User: What chemical problem does this site on a DUF3375 family protein from Gammaproteobacteria pose for an antibody Fv?

Target: MKQRARIARYRTLREQPLWKLLAADQAPEVIGLLQTLLLDSERRLPASVLHERLQRMLDELNVDQLLRELPRTAQVYIAHWLTQGWLERRLPEGAQQEEYELSTQAIQAIRFADGLEWTVRI

Starting Fv: VH: EVQLVESGGGLVQPGGSLRLSCAASGFTSNIYENHWVRQAPGKGLEWVASIFHHDGSTYYADSVKGRFTISADTSKNTAYLQMNSLRAEDTAVYYCARIVYDFDKDYRSPIQYWGQGTLVTVSS VL: DIQMTQSPSSLSASVGDRVTITCRASQDKRYYLAWYQQKPGKAPKLLIYSATRLQSGVPSRFSGSRSGTDFTLTISSLQPEDFATYYCQQFYSSNNLYTFGQGTKVEIK

The two are predicted to dock like this:
């Protein structure tokens, strides 16, 4: 019966944002986009800046392969990533628009995936 | 099973107003778009307006901007089209339509779900 | 501004004929294209999405293809139930606009 309890625990844990991001079919694309947008330089972006930059990146990824990679709009992906718990949004006091940042678990997932490269280096 | 049911069509005089409703049932996704698409008698399909459920954003065809307002009531699973300053060229069957996203697929989601349509006639 | 030119506007054909309908996008931009069938008094029915992918439950005689900004719907062997009006539809992601072609009416000869 210990194995049944352990399985049940991991079934619960896999619903965590960290697990969902690493297990997503489009994980390479999502991780790469999120890292570029909100981890490499700016940790927070105004909503309008995030939407514009993400849309530009999506357009570049899908040039000459219109019907393949991440074919939705930035607006749709941002909504999905909020629902998955990979993005968080806040309206800081006095701000003109919402600001977006990565969730703690998204940062952990991205850093874990990025760290895999170091484990295979010789 | 999923269903979209339009209501509220009818006869109205030019300059009048009318509100269309689209009742949705059987849908489970929280990321979707509600659309209105119209078809004048003997003519082709024309996209009119959309509302993105997840953030409330709205978009309109140039032919209806400033006159029509799309909205939604999530608690009733119902989308609306408020049509003001109606003109004869607005005479059409108005279809409610929905896009539901499947993030496991590698395609831009098309309009998959359509209602039966409701007729709006704008005539003196 | 995004525009679709659908041709022909109508055609007459016999059962068993190969039928080809074309949509041309006005700009060399990213386009997502679908094909719909509409019979009189009914709502449109999705046939082809992502330019080339057959919707579930649609007969294999329907196919879609793309060459640059030219999109084609082909019916390999026309059946009596295929007499209808066909529309292409696209989405332009930069401004969230949807556009339908003018339609192609397929009539019995």
């Amino acid at each position: 019966m210990k194995q049944r309890a352990r399985i049940a625990r991991y079934r619960t844990l896999r619903e965590q944002p960290l697990w969902k991001l690493l297990a997503a079919d489009q994980a390479p694309e999502v991780i790469g986009l999120l890292q570029t947008l909100l981890l490499d330089s700016e940790r927070r972006l105004p909503a309008s800046v995030l939407h514009e930059r993400l849309q530009r990146m999506l357009d570049e990824l899908n040039v000459d392969q219109l019907l393949r990679e991440l074919p939705r709009t930035a607006q749709v992906y941002i909504a999905h990533w909020l629902t998955q718990g990979w993005l968080e949004r806040r309206l800081p006091e006095g701000a003109q628009q919402e600001e977006y940042e990565l969730s703690t678990q998204a940062i952990q997932a991205i850093r874990f995936a990025d760290g895999l490269e170091w484990t295979v280096r010789i | 099973e999923v269903q979209l049911v339009e209501s509220g069509g009818g006869l109205v005089q030019p300059g009048g107003s009318l509100r269309l409703s689209c009742a949705a049932s059987g849908f489970t996704s929280n990321i979707y778009e509600n659309h209105w698409v119209r078809q004048a008698p003997g003519k082709g399909l024309e996209w009119v307006a959309s509302i993105f459920h997840h953030d409330g954003s709205t978009y309109y065809a140039d032919s209806v901007k400033g006159r029509f307002t799309i909205s939604a009531d999530t608690s009733k699973n119902t989308a609306y089209l408020q049509m003001n300053s109606l003109r004869a060229e607005d005479t059409a069957v108005y279809y409610c339509a929905r896009i539901v996203y499947d993030f496991d697929k590698d395609y831009r989601s098309p309009i998959q779900y359509w209602g039966q349509g409701t007729l709006v006639t704008v005539s003196s | 501004d995004i525009q679709m030119t659908q041709s022909p506007s109508s055609l007459s054909a016999s059962v068993g004929d190969r039928v080809t309908i074309t949509c041309r996008a006005s700009q060399d931009k990213r386009y997502y294209l679908a094909w719909y069938q509409q019979k009189p008094g009914k709502a449109p029915k999705l046939l082809i999405y992502s330019a080339t992918r057959l919707q579930s439950g649609v007969p294999s005689r329907f196919s879609g293809s793309r060459s640059g900004t030219d999109f084609t719907l082909t019916i390999s062997s026309l059946q009596p139930e295929d007499f209808a009006t066909y529309y292409c539809q696209q989405f332009y992601s930069s401004n969230n606009l949807y556009t339908f072609g003018q339609g192609t009416k397929v009539e019995i000869k």

Model: The site is largely helical, with an adjoining loop, and mixes nonpolar patches with charged and polar groups. A binder must cover the former while compensating the latter for any water it displaces. All structures and outcomes here are computed, not measured, and real binding may differ. Numbering is sequential along each chain, and each trial is compared with the parent sequence, the best design so far.

User: Evaluate VL arginine 53 to tyrosine: better, worse or equivalent?

Model: A better binder, as predicted, and the substitution is kept. In CDR-L2, Arg53 makes no lasting contact, whereas tyrosine lies against target Arg68 and Pro71 and hydrogen-bonds to the Arg68 backbone. A neutral ring plausibly suits this arginine-bearing loop better than another positive charge. The pose also shifts, rearranging VH contacts, so the gain may not be purely local.

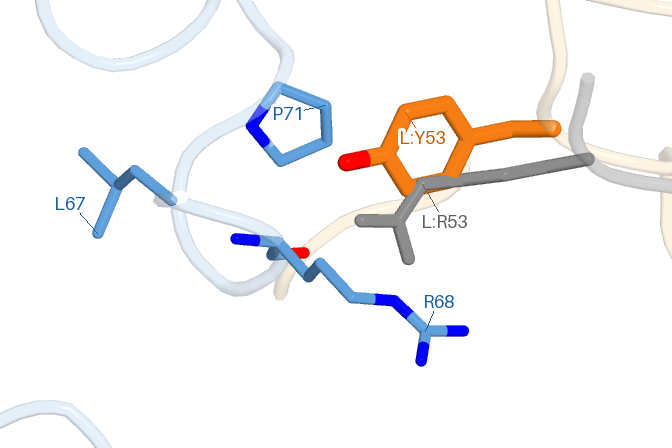
VL arginine 53 (gray) to tyrosine (orange), with target Leu67, Arg68 and Pro71 in blue. Each close-up shows one of several predicted models, with close polar atoms joined by dashes; the text goes by what most predictions agree on, which may be fewer bonds.

User: Will the target be bound less tightly after VL tyrosine 32 to phenylalanine?

Model: Yes, less tightly, by prediction. This CDR-L1 tyrosine rests against target Gln55, Arg72 and Thr73, hydrogen-bonding to Gln55 and the Arg72 backbone. Phenylalanine lacks the hydroxyl, which may be the cause, but the variant has no reliable pose to inspect.

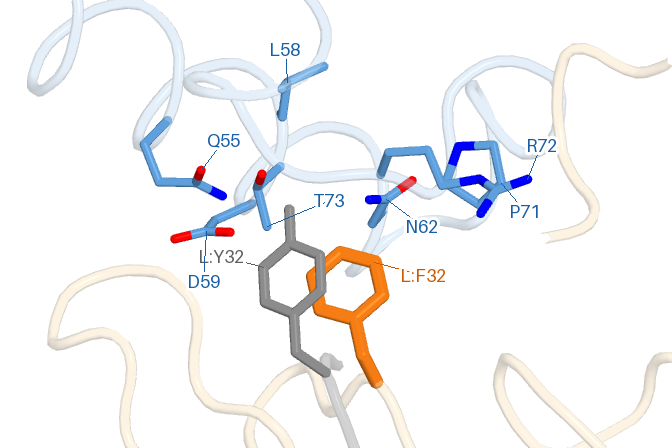
VL tyrosine 32 to phenylalanine, with target Gln55, Arg72 and Thr73.

User: Would VH arginine 108 to aspartate bind better or worse than the parent sequence?

Model: Far worse, the prediction says. Arg108 in CDR-H3 lies along target Glu69 and Pro71. The variant cannot be placed with confidence, but a short acid would presumably lose that reach and face repulsion from Glu69.

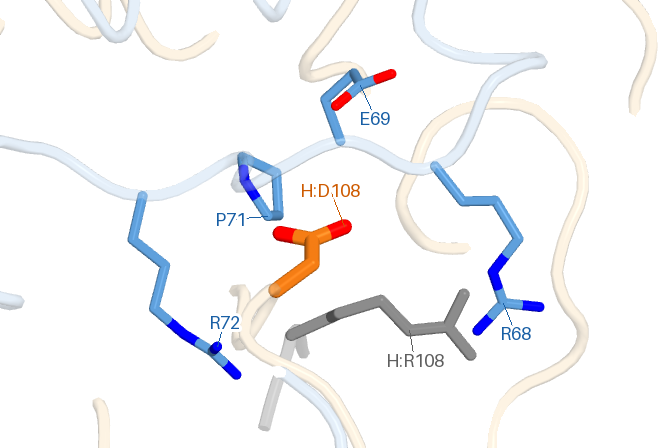
VH arginine 108 to aspartate, with target Arg68, Glu69 and Pro71.

User: Is the interaction likely to be reinforced by VL arginine 30 to phenylalanine?

Model: Yes, it is predicted to be reinforced, and phenylalanine carries forward. This CDR-L1 position trades a salt bridge with target Asp59 for packing against Asn62 and Val63, while VH Tyr59 regains a hydrogen bond to target Gln75. Exposed salt bridges compete with water, so nonpolar contact may be worth more here.

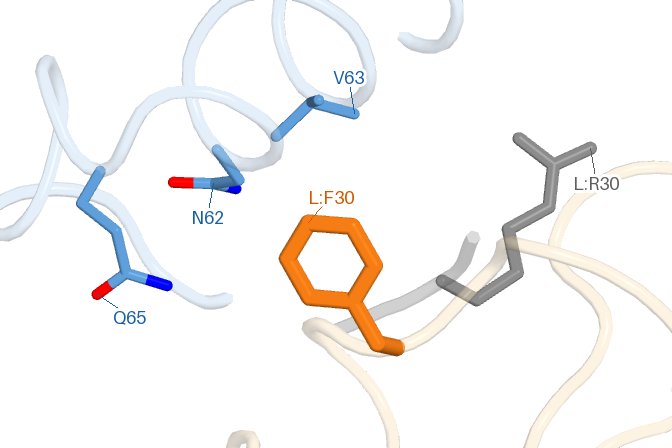
VL arginine 30 to phenylalanine, with target Asn62 and Val63.

User: Is VL phenylalanine 30 to proline a gain or a loss?

Model: Seemingly neither; predicted binding is about level, so phenylalanine stays. Proline leaves target Asn62 and Val63 and sits against Asp59, while VL Tyr32 picks up target Pro71. An aromatic ring thus seems unnecessary, and what both residues share is uncharged hydrocarbon surface.

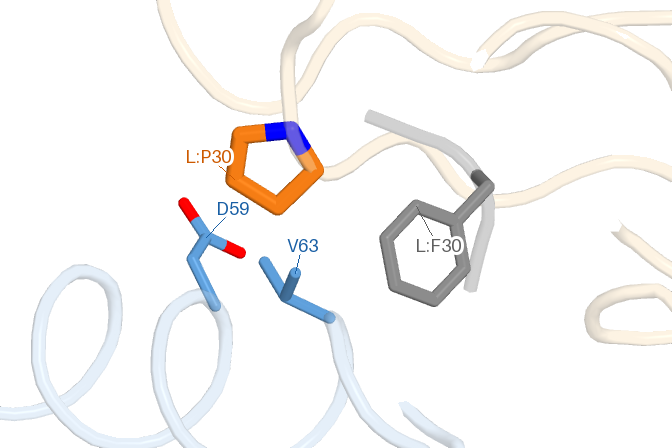
VL phenylalanine 30 to proline, with target Asp59 and Val63.

User: Does VL asparagine 96 to lysine undermine what the parent sequence does well?

Model: Yes, it undermines predicted binding. Asn96 in CDR-L3 only grazes target Gln75. Lysine packs against it, but VH Tyr59 loses its hydrogen bond there and VH Tyr107 loses one to target Trp81. A charge with no acidic partner may be costly in this spot.

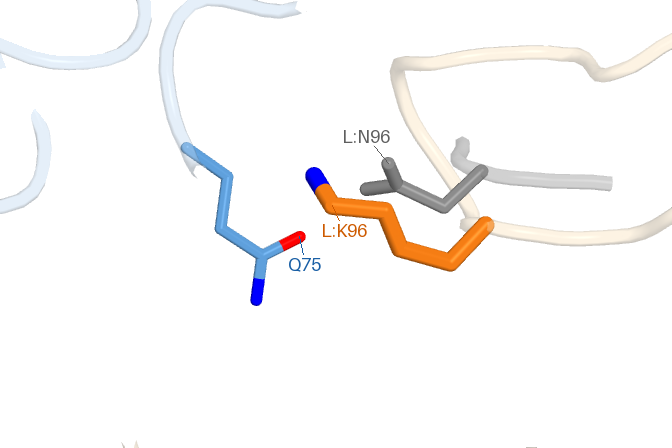
VL asparagine 96 to lysine, with target Gln75.

User: Evaluate VL tyrosine 32 to phenylalanine again, now with VL Phe30 in the parent sequence.

Model: A worse binder, as modelled. Phenylalanine keeps the packing on target Arg72 and Thr73 and touches Gln55, but both of tyrosine's hydrogen bonds vanish. VH Phe52 also slips off target Val76 and Ala79. The hydroxyl appears to help seat the Fv.

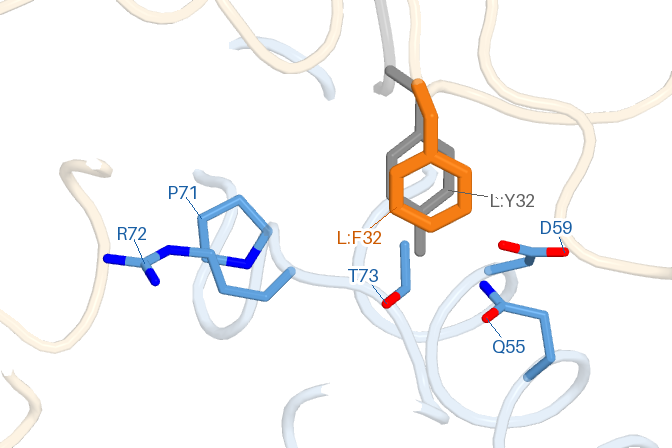
VL tyrosine 32 to phenylalanine, with target Gln55, Pro71, Arg72 and Thr73.

User: Will the target be bound less tightly after VL tyrosine 31 to arginine together with VL phenylalanine 91 to tyrosine?

Model: Yes, far less tightly, by prediction. In the parent sequence, Tyr31 touches target Asn62, and Phe91 in CDR-L3 touches Thr73. No dependable pose emerges for the variant, and neither the new charge nor the added hydroxyl can be blamed alone.

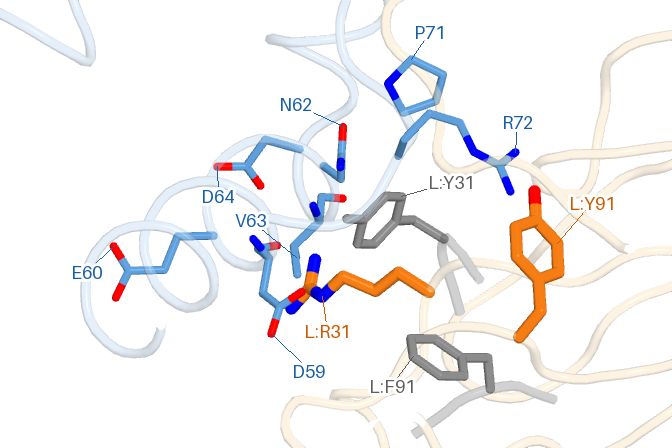
VL tyrosine 31 to arginine and VL phenylalanine 91 to tyrosine, with target Asn62, Pro71 and Arg72.

User: Would VL tyrosine 32 to threonine bind better or worse?

Model: Worse than the parent sequence, as computed. Threonine merely brushes target Pro71 and Arg72, giving up tyrosine's packing and hydrogen bonds, although VL Ser93 now bonds to target Gln55. Together with phenylalanine, this suggests the position needs a hydroxyl held out at the length of a ring.

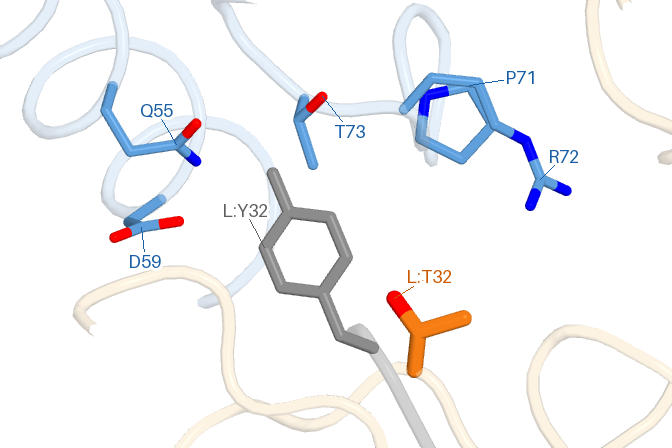
VL tyrosine 32 to threonine, with target Gln55, Pro71 and Arg72.

User: Is the interaction likely to be reinforced by VH histidine 54 to methionine?

Model: Yes, the prediction favors it, and it joins the parent sequence. In CDR-H2, histidine touches target Ala79 and Leu82, and methionine only Ala79, so the contacts do not explain the gain. A flexible, nonpolar side chain may simply be easier to bury against this helix.

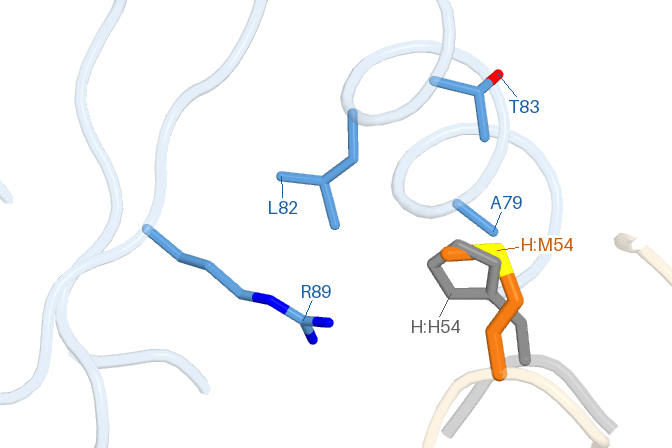
VH histidine 54 to methionine, with target Ala79 and Leu82.

User: Is VH aspartate 55 to leucine a gain or a loss?

Model: A predicted gain, and leucine is retained. Aspartate hydrogen-bonds to target Gln75, while leucine packs against Gln75 and Ile78. VH Ser57 takes over bonding to Gln75, and VH Met54 gains a backbone hydrogen bond with target Arg89. The likely benefit is covering Ile78 with hydrocarbon while a neighbor satisfies the glutamine.

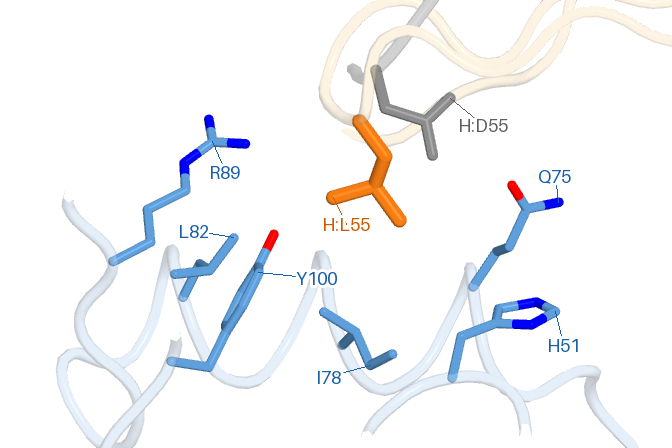
VH aspartate 55 to leucine, with target Gln75, Ile78 and Arg89.

User: Does VH leucine 55 to aspartate, combined with VH tyrosine 107 to glutamate, undermine the parent sequence?

Model: Yes, predicted binding falls. Aspartate bonds to target Gln75 again but abandons Ile78. In CDR-H3, glutamate makes a backbone hydrogen bond with target Arg72 but loses tyrosine's packing on Gln26 and Tyr77. The reversal at VH 55 could account for the loss, so glutamate's own effect is unresolved.

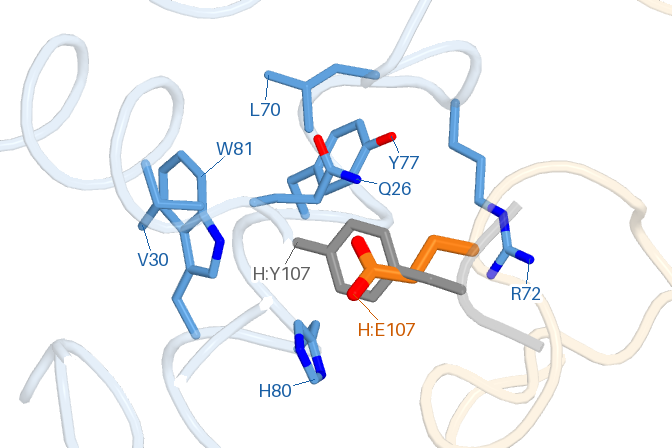
VH tyrosine 107 to glutamate, with target Gln26, Arg72 and Tyr77.

User: Evaluate VH serine 57 to asparagine together with VL asparagine 96 to tyrosine.

Model: A better binder, as predicted, and both are kept. VH Asn57 preserves serine's hydrogen bond to target Gln75. VL Asn96 scarcely reaches target His51, whereas tyrosine packs on His51, Gln55, Thr73 and Gln75 and hydrogen-bonds to His51, Gln55 and the backbone of Ala74 and Gln75. A neutral residue with polar groups seems suited to these surroundings, but this trial cannot apportion the credit.

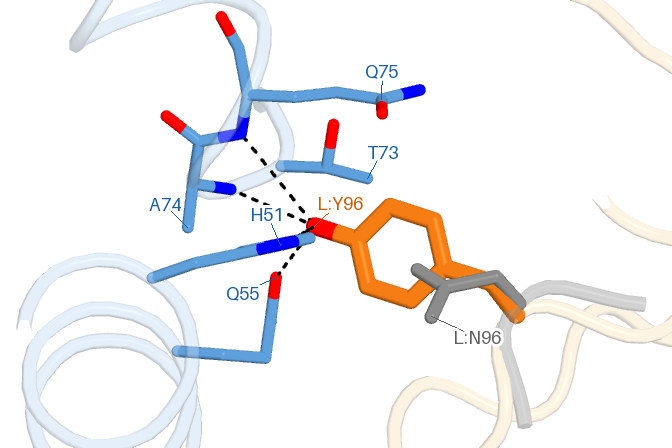
VL asparagine 96 to tyrosine, with target His51, Gln55, Thr73, Ala74 and Gln75.

User: Will the target be bound less tightly after VL lysine 29 to isoleucine?

Model: Yes, less tightly, as computed. Neither residue holds a contact with the target, so there is no direct explanation. CDR-L1 may settle differently, since VL Phe91 loses target Thr73 and VL Ser93 loses its hydrogen bond to target Asp59.

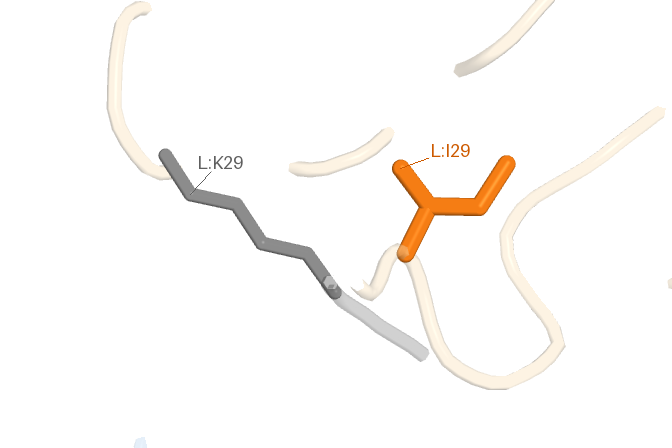
VL lysine 29 to isoleucine, with no target residue near enough to draw.

User: Would VL tyrosine 96 to glutamine bind better or worse?

Model: Neither; the prediction is about the same, and tyrosine stays. Glutamine keeps only the packing on target His51, and the contacts do not explain why losing tyrosine's hydrogen bonds costs so little. That network appears dispensable, so the earlier gain cannot simply be assigned to it.

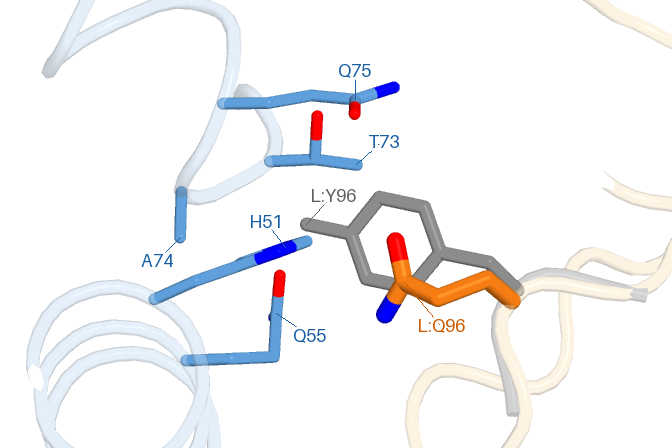
VL tyrosine 96 to glutamine, with target His51, Gln55 and Gln75.

User: Is the interaction likely to be reinforced by VH isoleucine 31 to serine?

Model: No, it is predicted to be severely undermined. Ile31 in CDR-H1 covers target Ala79 and His80, while serine only skims Thr83. VH Tyr101 also loses target Arg72, and VH Phe103 loses Tyr77. Isoleucine's nonpolar bulk probably anchors VH on this helix, which a small polar residue cannot do.

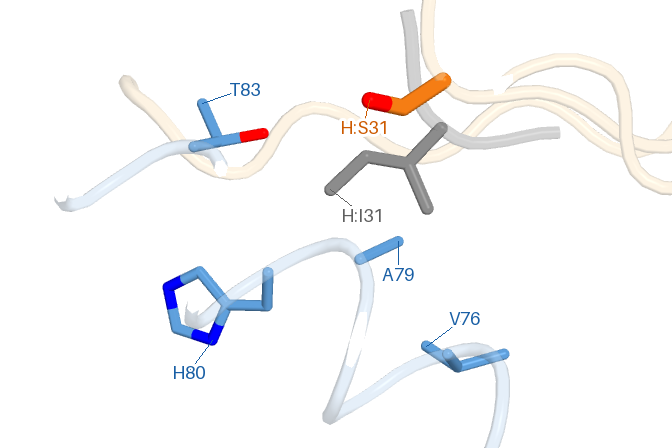
VH isoleucine 31 to serine, with target Ala79, His80 and Thr83.

User: Is VL tyrosine 31 to lysine a gain or a loss?

Model: A wash, by prediction, so tyrosine remains. It has no persistent contact in this parent sequence, while lysine touches target Asn62 and Pro71 and hydrogen-bonds to the Leu70 backbone. Those contacts may only repay the cost of desolvating and ordering lysine. Positive charge here seems tolerable, so it is a doubtful explanation for the earlier result with arginine.

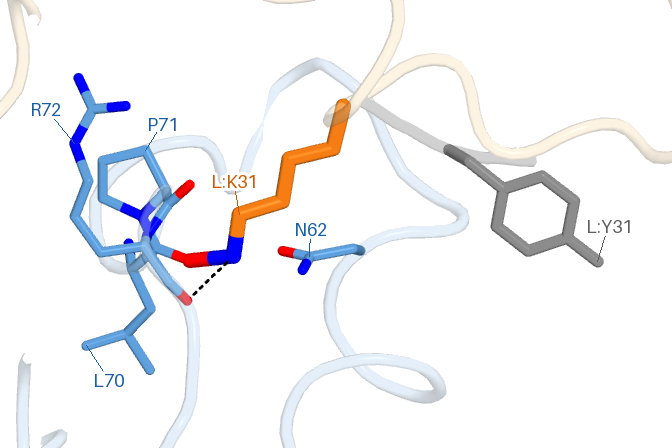
VL tyrosine 31 to lysine, with target Asn62, Leu70 and Pro71.

User: Which design is best overall, and what does this target want from a binder?

Model: The best carries VH Met54, Leu55 and Asn57 with VL Phe30, Tyr53 and Tyr96. It is predicted to bind far better than the starting Fv, with a confidently modelled interface.

Final Fv: VH: EVQLVESGGGLVQPGGSLRLSCAASGFTSNIYENHWVRQAPGKGLEWVASIFHMLGNTYYADSVKGRFTISADTSKNTAYLQMNSLRAEDTAVYYCARIVYDFDKDYRSPIQYWGQGTLVTVSS VL: DIQMTQSPSSLSASVGDRVTITCRASQDKFYYLAWYQQKPGKAPKLLIYSATYLQSGVPSRFSGSRSGTDFTLTISSLQPEDFATYYCQQFYSSNYLYTFGQGTKVEIK

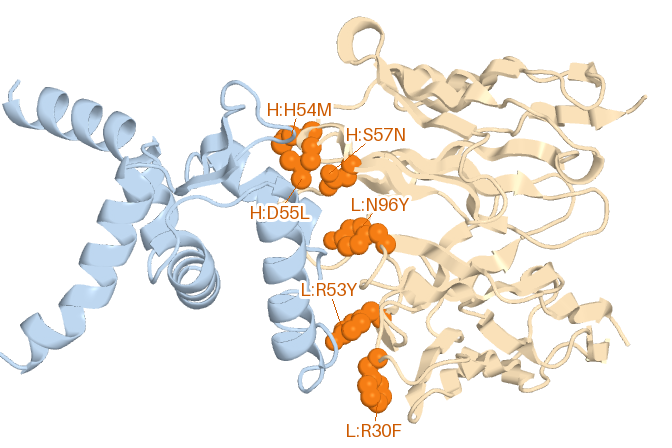
The final complex, with the target pale blue, the binder pale orange and side chains that differ from the start as orange spheres.

The predictions favor nonpolar coverage of the target helix from Gln75 to His80, with a bulky hydrophobe at VH 31, methionine at VH 54 and leucine at VH 55. VH Phe52, Tyr101 and Phe103 also pack there, though none is varied, and VH Asn57 gives Gln75 a polar partner.

Along the target loop, they favor tyrosine at VL 53 and arginine at VH 108, both meeting Arg68. Tyrosine is preferred at VL 32, although it contacts target Leu67 in the final model instead of its earlier partners. VL 30 suits an uncharged residue, phenylalanine or proline, and VL 96 accepts tyrosine or glutamine.

The predictions argue against acids at VH 55 and 108, lysine at VL 96, serine at VH 31, stripping the ring or hydroxyl from VL 32, and combining VL Arg31 with Tyr91. They also disfavor isoleucine at VL 29, even though that position does not touch the target.